The target is a ubiquitin-like domain-containing protein.

Target sequence: MFEEDEFDEDLEDVAEKTPSISAKTPIPPPVVKGKKINLFFMSTIGPGEKKEKLGINTGNRVGDIKTTVGNLFGLNSPDFHLSYGGVTMDEANPLQDYDVGDGDTVLLIPASTAG

Starting antibody Fv: VH: QVQLQESGPGLVKPSETLSLTCTVSGGSIRNGNLWWGWIRQPPGKGLEWIGSIAYNEIDMYNPSLKSRVTISVDTSKNQFSLKMNSMTAADTAVYYCARTPVEADPKKPGVSYYYFDYWGQGTLVTVSS VL: QSALTQPPSVSGAPGQRVAISCTGSSANIGPDNYVHWYQQLPRTAPKLLIYGSSNRASGVPDRFSGSQSGTSASLVITGLQPEDEADYFCQSRDTTRQMFVFGTGTKVTVL

All structures and binding changes described here are computed predictions, not measurements.

The first edit is H:R30I, in CDR-H1 (H: and L: mark the antibody's heavy and light chains, each numbered sequentially; unprefixed residues are the target's). The arginine has no steady contact with the target. The variant's affinity is estimated to be close to that of the parent sequence, the best design so far. Isoleucine finds no lasting partner either, which probably explains why losing the charge matters so little. The edit is not kept.

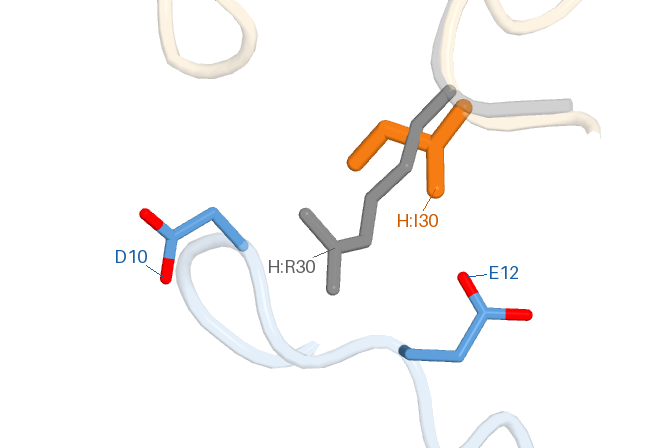
H:R30I near target D10 and E12, with the old side chain gray, the new one orange and target residues blue. Dashes in these pictures mark polar contacts in a single prediction; a bond that most other predictions lack is treated as absent in the text.

H:V111A shortens a CDR-H3 valine that rests against P47 in a target loop. With this edit, recognition of the target is predicted to deteriorate. Alanine only grazes K50, F73 and G74, although L:Q98 gains packing against E52. Valine's methyl groups likely provide a nonpolar fit to the proline ring that alanine is too short to match. The valine stays.

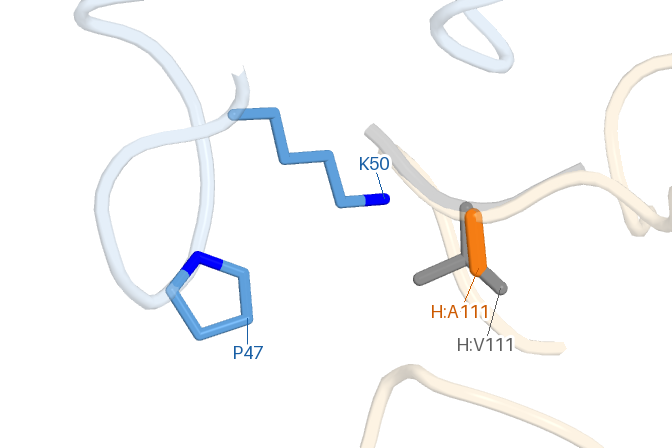
H:V111A with target P47 and K50.

H:S112Y replaces the neighboring serine, which hydrogen-bonds to the backbone of L72 near the end of a target helix. The model estimates that this edit greatly diminishes binding. No reliable pose emerges, so new contacts cannot be assigned. A plausible reason is that an aromatic ring has no room where the loop runs so close to the target backbone. The edit is dropped.

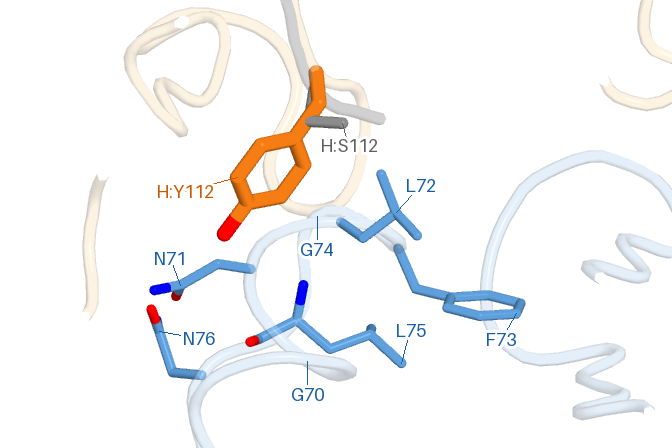
H:S112Y, laid onto the parent's pose, with target residues G70 through N76.

H:S112G removes that same side chain, and with it the hydroxyl that bonds to L72. Predicted binding is essentially unchanged. Glycine merely brushes G74. Taken with the tyrosine variant, this suggests that being small matters more here than making the hydrogen bond. With nothing gained, serine is retained.

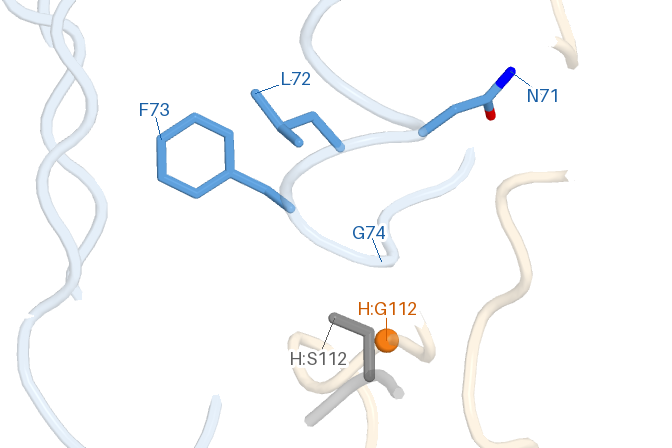
H:S112G with target N71, L72, F73 and G74.

In CDR-L3, L:R93L replaces an arginine that forms a salt bridge with E52 on a target strand. Introducing this edit decreases the computed affinity. Leucine barely reaches E52 and offers its carboxylate neither a positive charge nor a hydrogen-bond donor. The lost charge pair is the likely cost, and arginine stays.

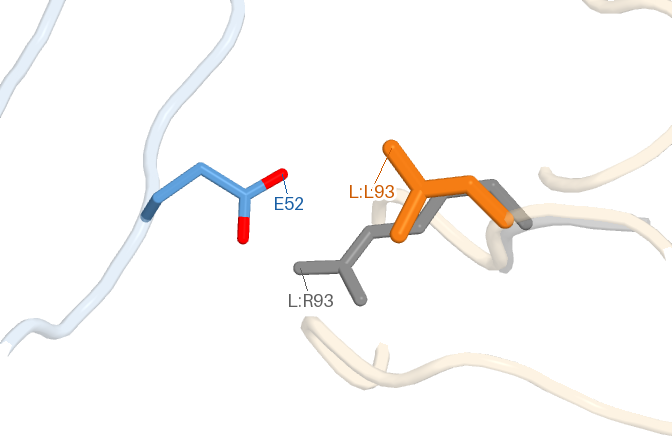
L:R93L with target E52.

H:A54P alters a CDR-H2 alanine that only lightly touches T68 on the target helix. Set against the parent sequence, the variant is predicted to be a weaker binder. Proline touches T68 just as lightly, but hydrogen bonds vanish elsewhere, between the H:G32 backbone and N71 and between H:N56 and the D64 backbone. The rigid ring may reshape the loop and displace nearby residues. The edit is discarded.

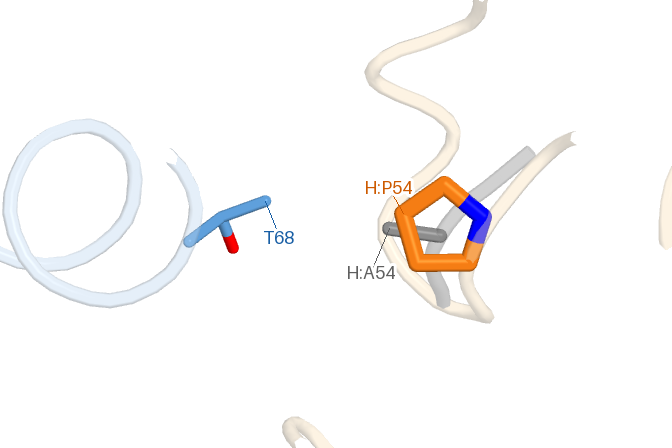
H:A54P with target T68.

H:D59E lengthens a CDR-H2 aspartate that forms a salt bridge with K36 and hydrogen-bonds to the backbone of strand residue G55 through both its own backbone and its side chain. The variant's affinity is estimated to be lower than the parent's. Glutamate keeps the salt bridge and backbone pairing but loses the side-chain bond to G55, and the H:E57 backbone lets go of K36. The extra methylene apparently spoils the geometry even though the charge is conserved. Aspartate remains.

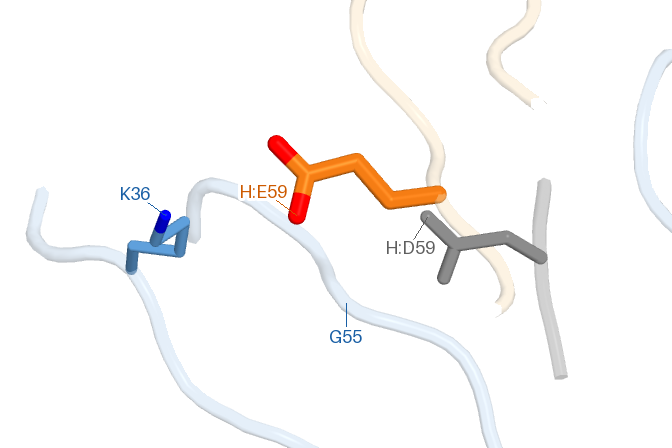
H:D59E with target K36 and G55.

H:A104I enlarges a CDR-H3 alanine that lies against G74, in the loop following the target helix. Should this edit be made, recognition is expected to deteriorate sharply. The variant has no dependable pose from which to read contacts. Isoleucine branches right next to the backbone, and bulk so placed may crowd the target or distort CDR-H3. The edit is not adopted.

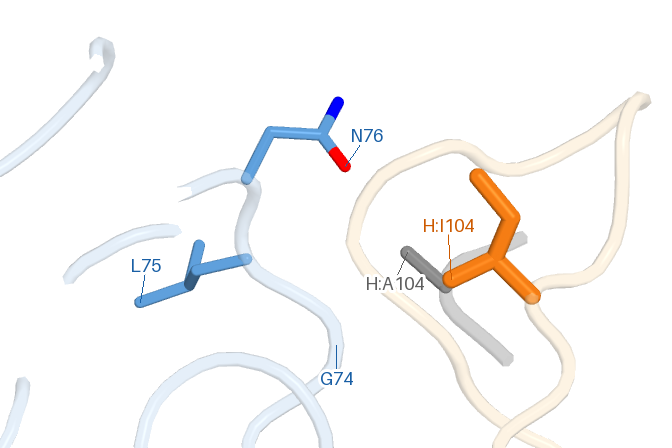
H:A104I, laid onto the parent's pose, with target G74, L75 and N76.

H:Y114W exchanges a CDR-H3 tyrosine that packs against L72 and hydrogen-bonds to its backbone. The model estimates that the edit diminishes binding. Tryptophan still packs against L72 but makes no hydrogen bond there, and H:N56 loses its bond to the D64 backbone. That distant change suggests that the broad, rigid indole shifts how the antibody sits on the helix. Tyrosine is kept.

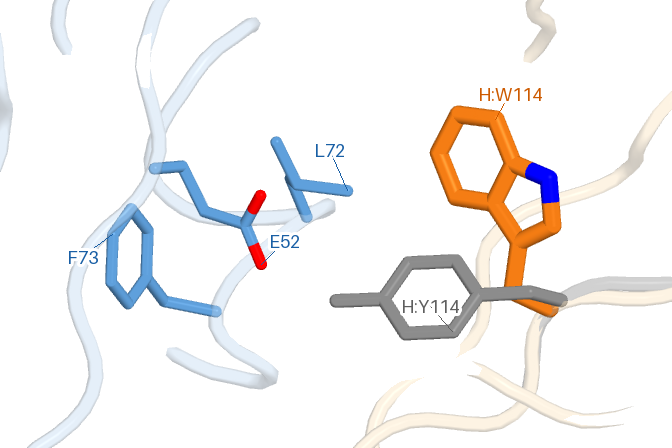
H:Y114W with target E52, L72 and F73.

H:N33Y replaces a CDR-H1 asparagine that hydrogen-bonds to N71 on the helix. Predicted binding after this edit is greatly reduced. The antibody adopts a different pose, in which the tyrosine packs against S83, G86 and I109 and hydrogen-bonds to S83, T88 and the backbones of G86 and T88. The ring probably cannot substitute for the compact amide at the original site, and its new contacts elsewhere do not compensate. The edit is dropped.

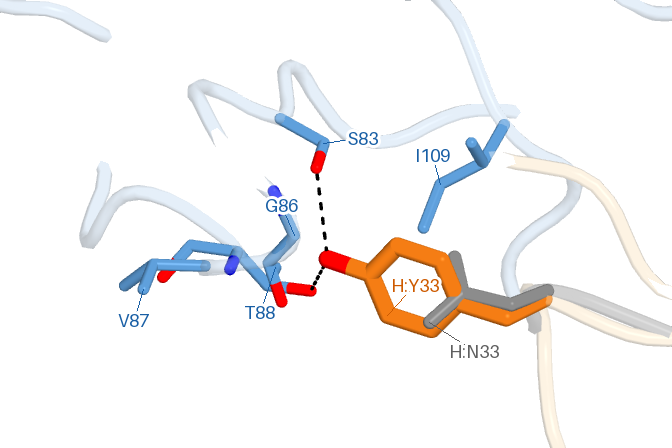
H:N33Y, with the parent antibody laid onto the new pose, beside target S83, G86, V87, T88 and I109.

H:G32A adds a methyl group to the adjacent glycine, whose backbone hydrogen-bonds to N71. Introducing this edit increases the predicted affinity. Alanine makes the same backbone bond and nothing new, so the contacts do not explain the gain. One possibility is that alanine, being less flexible, steadies CDR-H1 in its bound shape. This variant becomes the parent sequence.

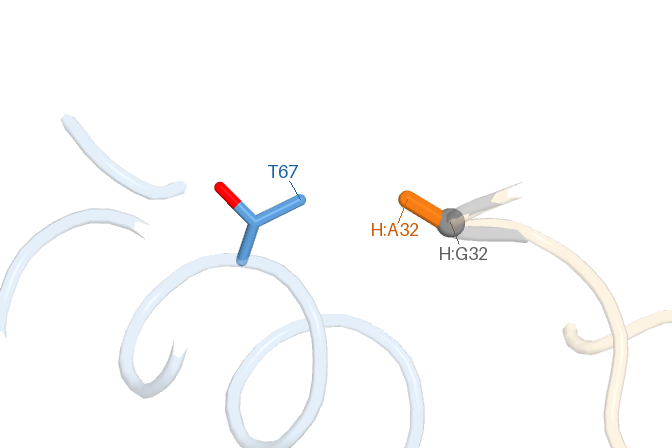
H:G32A with target T67.

H:P109Y replaces a CDR-H3 proline that skims G46, P47, G74 and L75. Set against the new parent, the variant is predicted to be an equivalent binder. Tyrosine packs against K50 and F73 and hydrogen-bonds to E52. These additions may be offset by the loss of proline's hold on the loop conformation, so more contacts need not mean a better design. Proline stays.

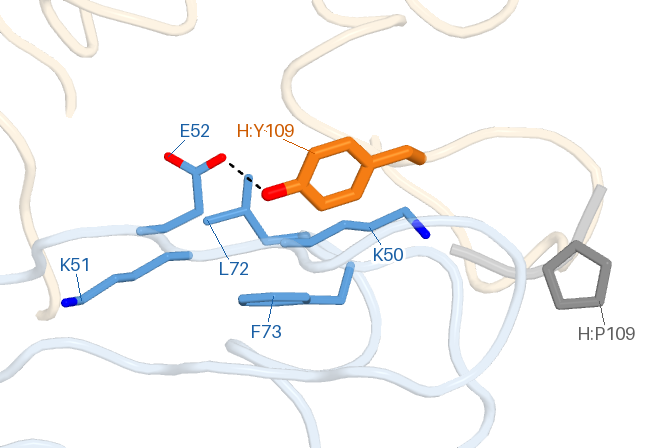
H:P109Y, with the parent antibody laid onto the new pose, beside target K50, K51, E52, L72 and F73.

H:Y114M returns to the tyrosine that packs against L72 and bonds to its backbone. The variant's affinity is estimated to be close to the parent's. Methionine preserves the packing without the hydrogen bond. Tryptophan also lacks that bond, so its poorer result more likely reflects shape: a flexible chain can settle against L72 where a larger ring fits badly. The edit is not carried forward.

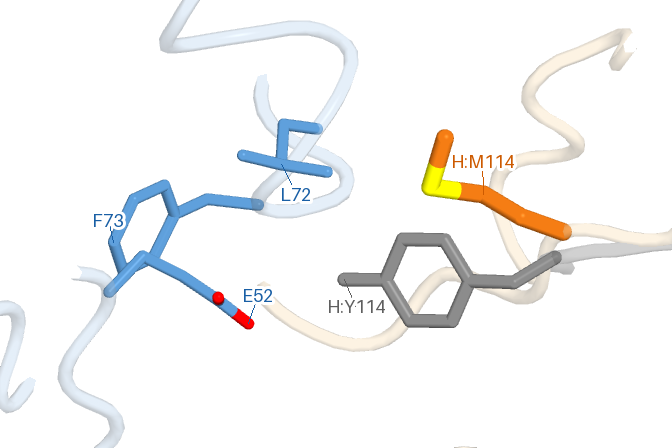
H:Y114M with target E52, L72 and F73.

L:Q98L changes a CDR-L3 glutamine that, in the current parent, hydrogen-bonds to the K51 backbone and packs against K51 and E52. With this edit, recognition of the target is predicted to improve. Leucine gives up the hydrogen bond and nestles against F40 and K51 on the target's strands. The phenyl ring and the lysine's hydrocarbon stem probably form a patch better suited to a nonpolar side chain than to an amide. The edit joins H:G32A in the parent sequence.

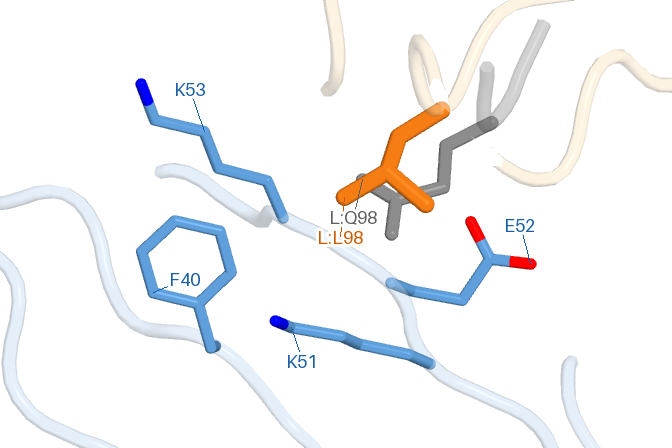
L:Q98L with target F40, K51, E52 and K53.

H:A104K revisits the CDR-H3 alanine, which now lies against both G74 and L75. The model estimates that this edit leaves binding about the same. Lysine packs against N71, G74 and L75 and hydrogen-bonds to N71 and N76, while L:L98 gains contact with K53. Immobilizing a long, charged chain may cancel these benefits. Its tolerance suggests that isoleucine's difficulty is branching rather than size alone. Alanine is retained.

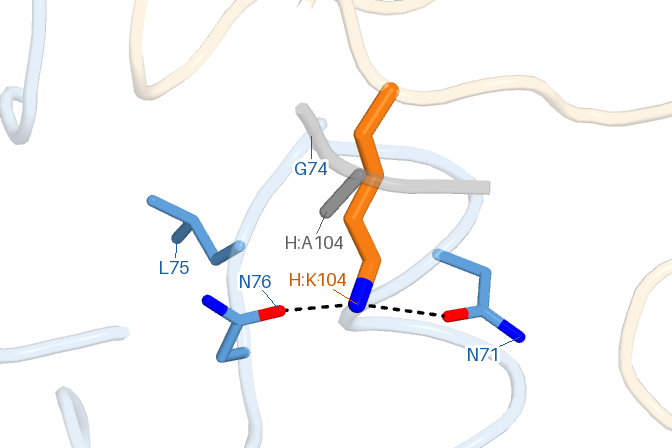
H:A104K with target N71, G74, L75 and N76.

The best design overall carries H:G32A and L:Q98L. It has a confidently modelled interface and is predicted to bind far better than the starting antibody.

Final sequence: VH: QVQLQESGPGLVKPSETLSLTCTVSGGSIRNANLWWGWIRQPPGKGLEWIGSIAYNEIDMYNPSLKSRVTISVDTSKNQFSLKMNSMTAADTAVYYCARTPVEADPKKPGVSYYYFDYWGQGTLVTVSS VL: QSALTQPPSVSGAPGQRVAISCTGSSANIGPDNYVHWYQQLPRTAPKLLIYGSSNRASGVPDRFSGSQSGTSASLVITGLQPEDEADYFCQSRDTTRLMFVFGTGTKVTVL

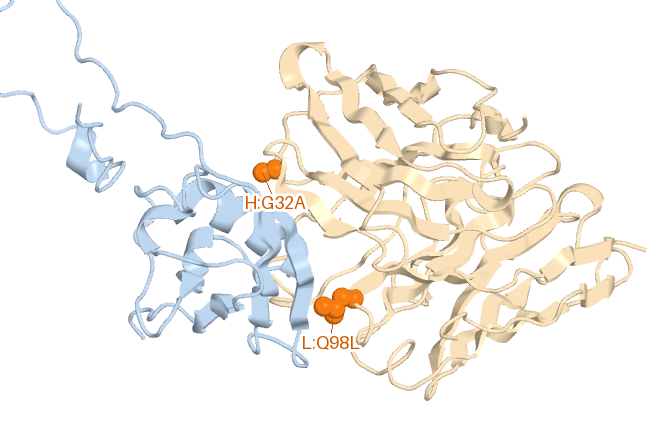
The final complex, with the target pale blue, the antibody pale orange and the side chains changed from the start as orange spheres.

The predictions favor a binder that grips the target helix, its flanking loops and the neighboring strands together. Along the helix, they favor alanine at H:32 and a compact amide at H:33, both bonding to N71, and tyrosine or methionine at H:114 against L72. Further nonpolar packing around T68 and L72 comes from H:W35, H:I58 and H:V102, though no variant tests these. In CDR-H3, the preferences are for valine at H:111 against P47, a small residue at H:112, and an unbranched one at H:104 beside G74. On the strands, they are for aspartate at H:59 to meet K36 and G55, arginine at L:93 to pair with E52, and leucine at L:98 to cover F40 and K51.

The largest predicted losses come from tyrosine at H:33 or H:112 and isoleucine at H:104. The predictions also disfavor proline at H:54, tryptophan at H:114, a longer acid at H:59, a shorter side chain at H:111 and loss of the charge at L:93. Overall, they favor side chains that fit the available space and preserve the surrounding interactions over those that simply add contacts.